Scientist: A phenylalanine on one strand of our target, an AMIN-like domain-containing protein from Kocuria, sits among the hydrophobic side chains of a 63-residue minibinder.

The target sequence is: MQKVLAWVSAAGLALGPALLAPTAAAAAPGCSTDWGTEAEYQAPSMVPHETAHPLSVRAGQDECWDRLVVELEGDFQGYVVGYVDELRGIGSGLPIPSRGDAALAISFEAQAYGELDGTDFRIFYGPHDADEVWDVSGFRAFRQVLWQGSFEGRTAMGLGVREELPFRVLVLDGPDDWTRLVVDIAHAP

The starting binder is: MFTIPLAKLRAMTVDEIVELLAKAVPPGMYWIEPLKVKDDDGDEATLIVEIDRDGEATPELRH

Predicted complex (target, then binder):
Amino acid sequence: MQKVLAWVSAAGLALGPALLAPTAAAAAPGCSTDWGTEAEYQAPSMVPHETAHPLSVRAGQDECWDRLVVELEGDFQGYVVGYVDELRGIGSGLPIPSRGDAALAISFEAQAYGELDGTDFRIFYGPHDADEVWDVSGFRAFRQVLWQGSFEGRTAMGLGVREELPFRVLVLDGPDDWTRLVVDIAHAP
Amino acid sequence: MFTIPLAKLRAMTVDEIVELLAKAVPPGMYWIEPLKVKDDDGDEATLIVEIDRDGEATPELRH
């Protein structure tokens, strides 16, 4: 076993971290998407409706992308998802730092608090840590999941991303009146 | 996660509501617009409570 270390390791390490930029080449082989990096937008419904409420946030990895899932109760309306120079707090507008070389802003028409059936006030969702909504250590594309707040019928989240990678947005029907907002970020350009 | 009857919440003072929300709301939920309240003059206002990333709660009355 030690013979495998016959100074070849030093030569290999001399290629340094700059040559380790095969992070792009380390993306899963055979993964190709027809996704872009331009902002994705869905207009709100023109029909009056009750506000949706986020219930949970989770993240996971697939073979070719990282996935963020927001589960919502109620009718889901419009969203805007796009790369930004910096994330900002909803309401305050103040910059919020994020990890990675890119930041994806996620805004959707839902409220994390409000009235339940007109009789109760409820906080439907809030993360325990606004800077670390989900532990994404070891993810290929995600570097951080952030909560930016909920205000005036909107909720904002952010993703710190390795680089400006292609993404897609899906809105999937769930059981009953639940909806899932899904943001996938490809592992490779 | 946190639920309170609206009738109970409306019977509380602004300071009591702020104290309750500061305990019940996770940090980083920046702006909450919980309900209509009455100000010191008895006029209706909307209470907005900002919960910052450190968990500090700041009220604002909007008329």

Colleague: That is the target's Phe121, met by the binder's Phe2, Ile4, Leu6, Leu9 and Pro34. Every residue we discuss numbered 90 or higher is the target's, and the rest are the binder's. All structures and outcomes here are computational estimates, not measurements. Each mutant is built from and compared with the template, the best design so far.

Scientist: What happens with arginine in place of Leu6, in the binder's first helix?

Colleague: It is predicted to be severely damaging. Leucine lies against the target's Glu115, Thr119, Asp120 and Phe121, with a backbone hydrogen bond to Thr119. The mutant cannot be placed reliably, so its contacts are unknown. A long, charged side chain probably fits this niche poorly, despite the acids nearby.

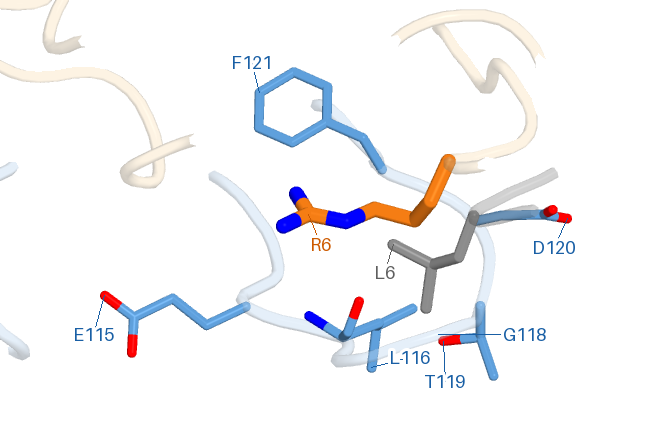
Arginine (orange) in place of Leu6 (gray), with target residues in blue, including Glu115, Thr119, Asp120 and Phe121. In every panel, a dashed line is a polar contact in that particular model; only those that persist from model to model count as bonds in the text.

Scientist: And glutamate in place of Thr3, on the first strand?

Colleague: That is predicted to be tolerated, with no real change, so the template stays. Threonine touches the target's Asp120 and hydrogen-bonds to Arg122. Glutamate makes a salt bridge with Arg122 but brings its negative charge near Asp120, and the effects may cancel.

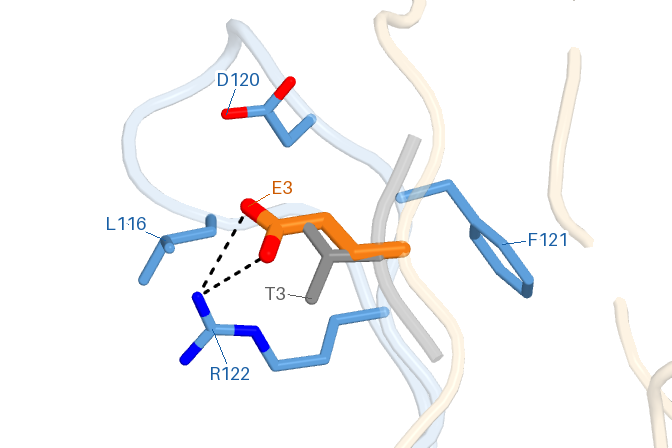
Glutamate in place of Thr3, with target Asp120, Phe121 and Arg122.

Scientist: What about glutamine in place of Phe2, together with asparagine in place of Leu6?

Colleague: The pair is predicted to be highly damaging. Glutamine keeps the backbone bond to the target's Ile123 but loses the ring's packing against Phe121 and Ile123. Asparagine adds hydrogen bonds, including to Glu115, yet stops packing against Phe121. Polar bonds seem a poor exchange for hydrophobic contact, though neither substitution can be blamed alone.

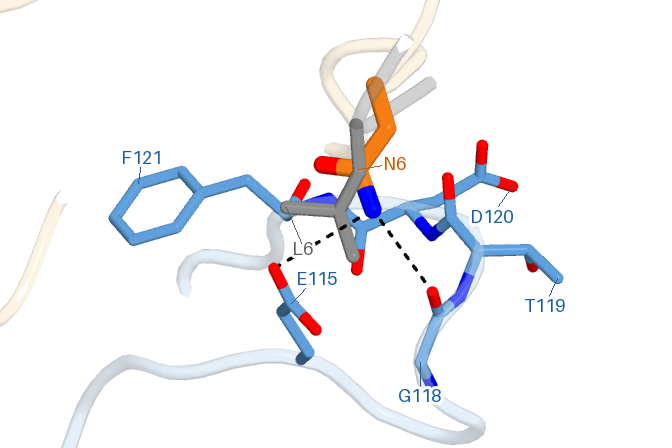
Asparagine in place of Leu6, with target Glu115, Thr119 and Phe121.

Scientist: How does asparagine in place of Arg53, in a binder loop, fare?

Colleague: It is predicted to be damaging. Arginine rests against the target's Ile96 and Ala130, hydrogen-bonds to the backbones of Ala130 and Trp147, and forms a salt bridge with Asp131. Asparagine manages only a hydrogen bond to Asp131, presumably lacking the reach and charge for the rest.

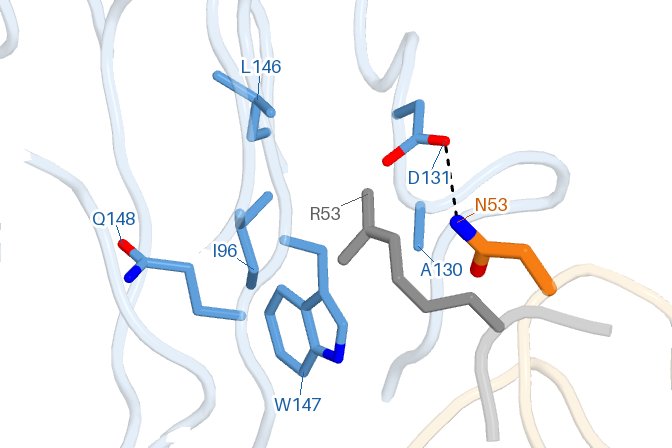
Asparagine in place of Arg53, with target Ile96, Ala130, Asp131 and Trp147.

Scientist: And proline in place of Glu33, on the second strand?

Colleague: Damaging, according to the prediction. Glutamate only grazes the target's Tyr113 and Glu152, whereas proline contacts Tyr113 and Phe121. However, the binder's Ile32 leaves Tyr113, and its Arg62 loses a salt bridge with Glu152. Proline's constrained backbone may distort the strand.

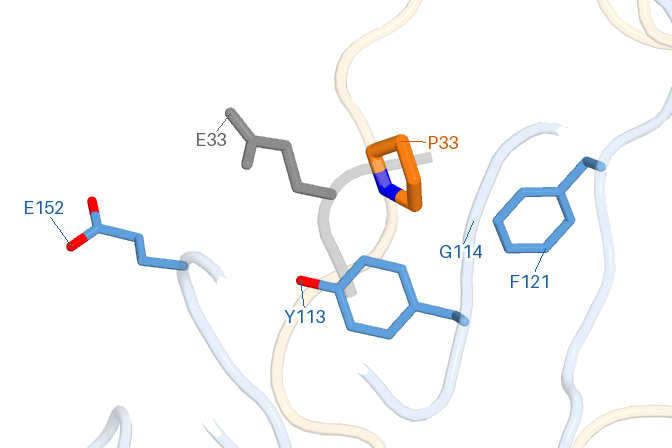
Proline in place of Glu33, with target Tyr113, Phe121 and Glu152.

Scientist: On the same strand, what does leucine in place of Trp31 do?

Colleague: It is predicted to be tolerated, about level with the template, and is not kept. Like tryptophan, leucine meets the target's Gly91 and Phe151, and its backbone adds hydrogen bonds to Tyr113 and Ser150. A smaller hydrophobic side chain appears sufficient.

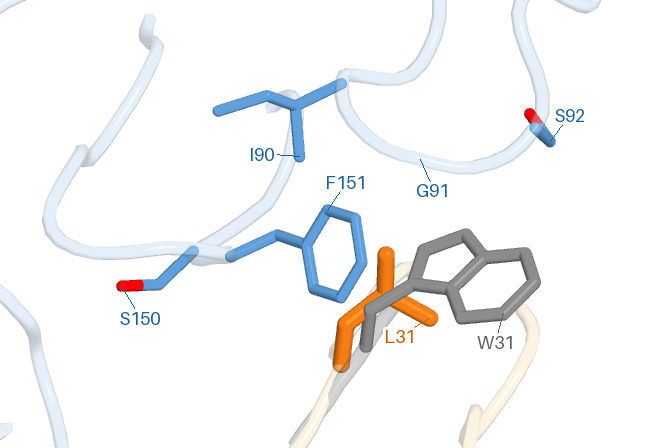
Leucine in place of Trp31, with target Gly91, Ser150 and Phe151.

Scientist: What about serine in place of Thr13 with isoleucine in place of Pro34?

Colleague: This mutant is predicted to be advantageous, and it becomes the template. Loop position 13 has no lasting target contact either way, and isoleucine only brushes the target's Phe121, where proline sat more closely. The gains lie in a binder loop: Pro26 reaches the target's Ile123, and the backbones of Pro27 and Gly28 bond to Trp147 and Ser150, respectively. Arg62 loses its salt bridge. Removing a strand proline may let that loop settle differently, but the substitutions' effects cannot be separated.

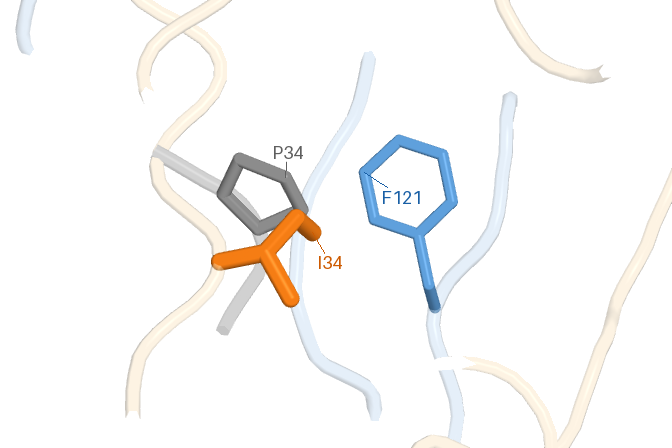
Isoleucine in place of Pro34, with target Phe121 and the old binder overlaid on the new pose.

Scientist: From there, how about methionine in place of Leu6 and tryptophan in place of Ile34?

Colleague: Together they are predicted to be severely damaging. Methionine retains leucine's contacts, and both new side chains lie against the target's Phe121, but the recently gained loop contacts disappear. Extra bulk at either position might displace the loop.

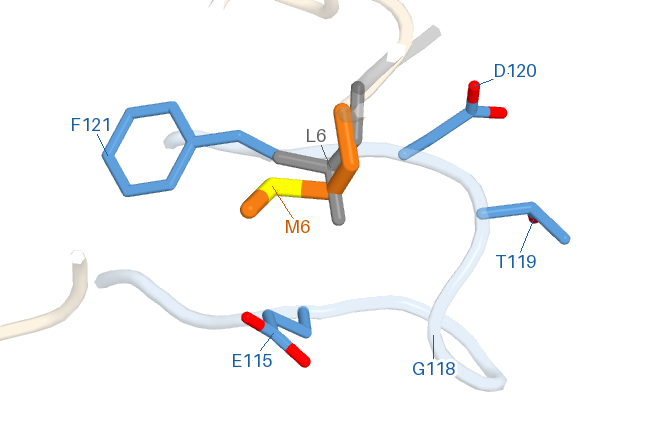
Methionine in place of Leu6, with target Glu115, Thr119 and Phe121.

Scientist: And alanine in place of Leu6 with valine in place of Ile34?

Colleague: That too is predicted to be highly damaging. Alanine holds on to the target's Thr119 but not Glu115 or Asp120, and valine makes no consistent contact. The binder shifts, its Phe2 leaving Phe121 and its Pro26 leaving Ile123 and Gly126. The smaller pair may underfill the interface.

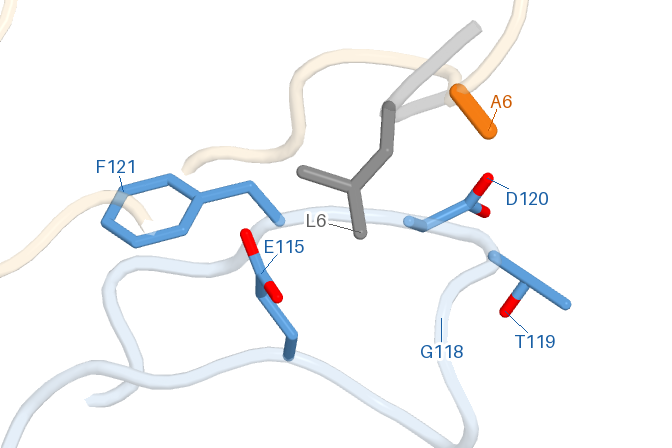
Alanine in place of Leu6, with target Glu115, Thr119 and Asp120.

Scientist: What comes of serine in place of Trp31?

Colleague: The substitution is predicted to be damaging. In this template tryptophan covers the target's Phe151 and Glu152, while serine touches only Phe151. The binder's Phe2 also loses Phe121, and its Gly28 loses a bond to Trp147. Since leucine is tolerated in the earlier template, serine is probably too small or too polar.

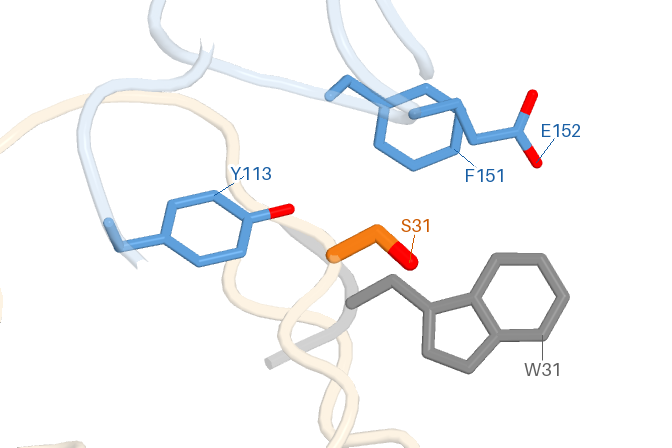
Serine in place of Trp31, with target Tyr113, Phe151 and Glu152.

Scientist: How about tryptophan in place of Phe2 plus isoleucine in place of Arg53?

Colleague: The combination is predicted to be strongly damaging. Tryptophan preserves phenylalanine's contacts. Isoleucine touches the target's Ala130 and Asp131 but loses arginine's salt bridge and hydrogen bonds, and the binder's Ile4 stops packing against Phe121. The lost polar bonds are a plausible cause, though tryptophan may contribute.

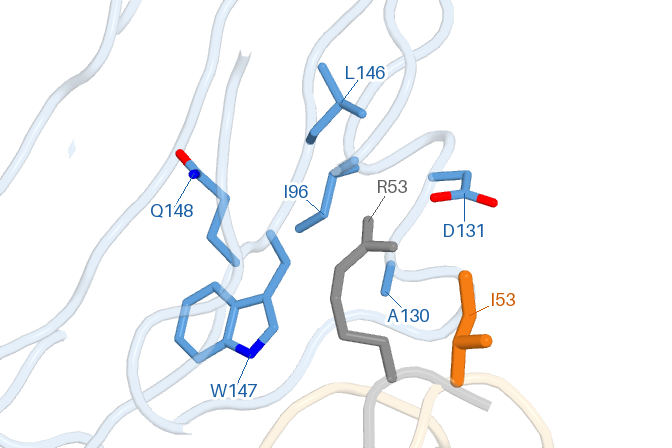
Isoleucine in place of Arg53, with target Ala130, Asp131 and Trp147.

Scientist: And isoleucine in place of Leu6?

Colleague: It is predicted to be severely damaging, although the two are isomers. Isoleucine keeps the target's Glu115 and Thr119 and trades Asp120 for Phe121. The binder's Trp31 and Glu33 gain contacts while Phe2, Pro26 and Pro27 lose some. That hardly explains so large an effect, but branching next to the backbone may suit this helix position poorly.

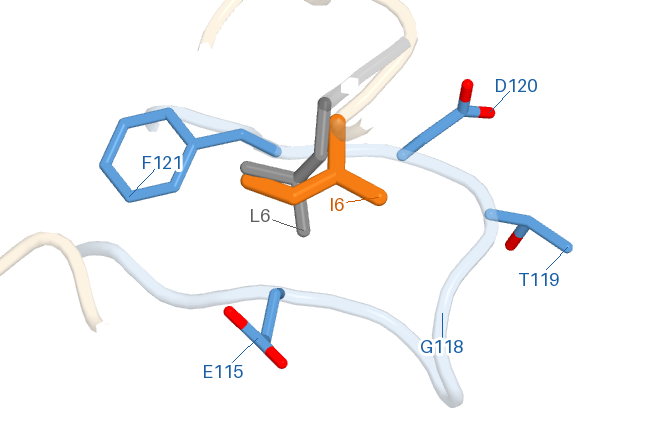
Isoleucine in place of Leu6, with target Glu115, Thr119, Asp120 and Phe121.

Scientist: What about glutamate in place of Lys36 with proline in place of Arg53?

Colleague: Highly damaging, the prediction says. Position 36, on the second strand, has no stable target contact before or after. Proline gives up arginine's whole network, including the salt bridge to the target's Asp131. That loss likely matters, but the charge reversal cannot be excluded.

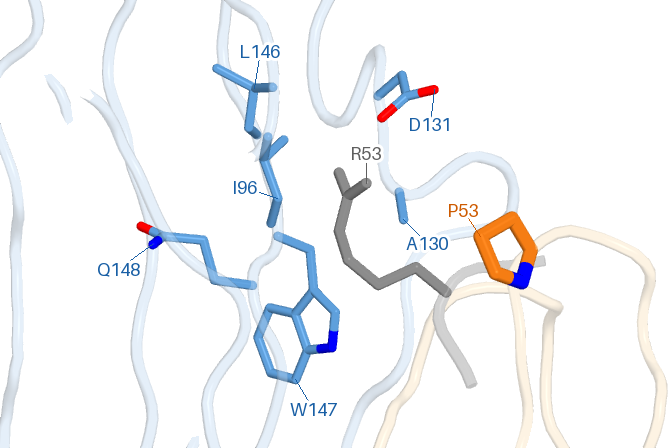
Proline in place of Arg53, with target Ile96, Ala130, Asp131 and Trp147.

Scientist: What does glycine in place of Tyr30 do, in the loop before the second strand?

Colleague: It is predicted to be advantageous, and this mutant becomes the template. Tyrosine lies against the target's Ile90, Gly91, Gly149 and Phe151, with backbone bonds to Tyr113 and Ser150, and glycine keeps none of this. The binder's Phe2, Ile4 and Pro26 lose some packing too. In exchange, its Met29 meets the target's Gly126 and makes a backbone bond to Trp147, and its Trp31 reaches Gly91. Glycine's flexibility may let its neighbours sit better, though the contacts alone do not explain the gain.

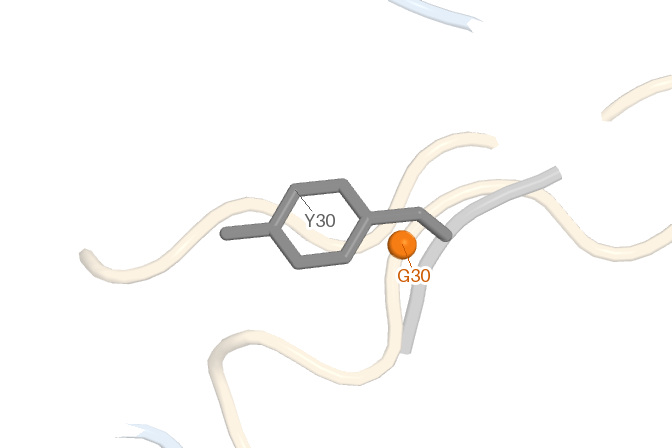
Glycine in place of Tyr30, with the old binder overlaid on the new pose and no target residue near enough to draw.

Scientist: And next door, glycine in place of Met29?

Colleague: That is predicted to be severely damaging. Methionine's contacts with the target's Gly126 and Trp147 vanish. Glycine's backbone bonds to Tyr113 instead, while the binder's Trp31 and Glu33 lose their own bonds to it. Methionine seems to anchor the rearranged loop.

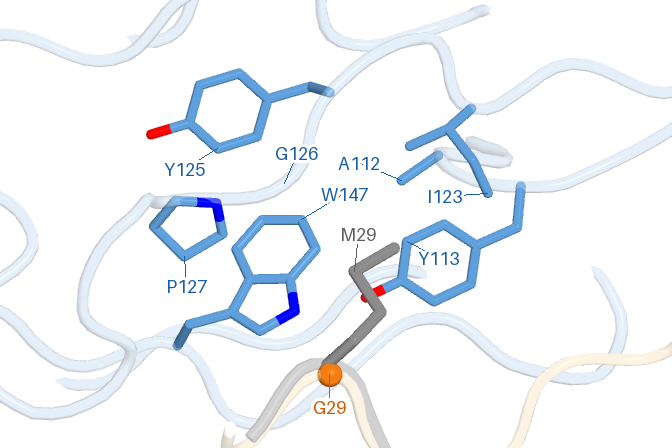
Glycine in place of Met29, with target Tyr113, Gly126 and Trp147.

Scientist: How does isoleucine in place of Glu33 fare?

Colleague: The mutant is predicted to be strongly damaging. Glutamate now rests against the target's Tyr113 and Phe151, with a backbone bond to Tyr113. Isoleucine loses that bond and swaps Phe151 for Phe121. The binder shifts, breaking Met29's bond to Trp147 and pulling Trp31 off Gly91 and Ser92. As with proline, contact with Phe121 from here may come at its neighbours' expense.

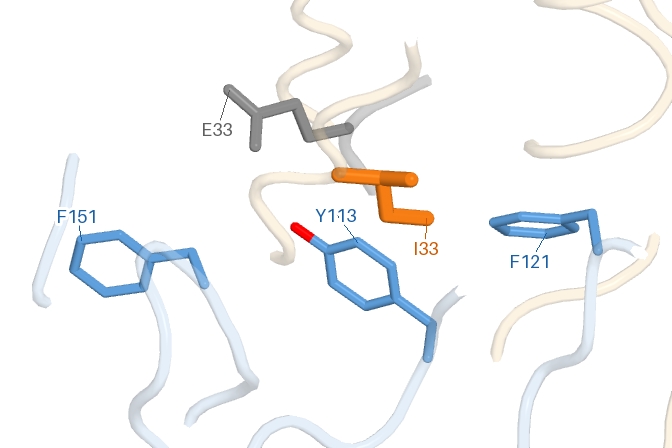
Isoleucine in place of Glu33, with target Tyr113, Phe121 and Phe151.

Scientist: Which design is best overall?

Colleague: The one with serine in place of Thr13, glycine in place of Tyr30 and isoleucine in place of Pro34. Together these are predicted to be highly advantageous over the start, with a confidently modelled interface.

Its sequence is: MFTIPLAKLRAMSVDEIVELLAKAVPPGMGWIEILKVKDDDGDEATLIVEIDRDGEATPELRH

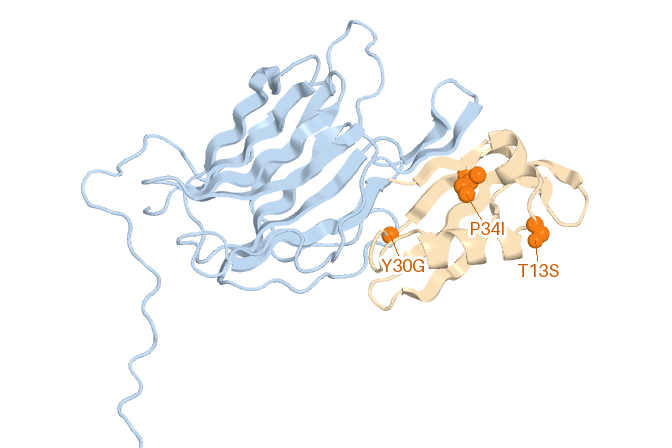
The final complex, with the target pale blue, the binder pale orange and side chains that differ from the start as orange spheres.

Scientist: So what does this target want from a binder?

Colleague: The predictions favor a first strand paired with the backbone of the target's Phe121 and Ile123, and hydrophobic side chains around both. On the binder, they favor leucine specifically at position 6, arginine at 53 to reach the target's Asp131 and nearby backbone, methionine at 29 against Trp147, and a sizeable hydrophobic residue at 31 against Phe151. They also favor glycine at 30, glutamate at 33, and isoleucine at 34, whose benefit appears only alongside serine at 13. They argue against reshaping Leu6, replacing Arg53 with something short and neutral, cutting positions 29 or 31 down to tiny residues, or chasing extra contact with the target's Phe121 from position 33.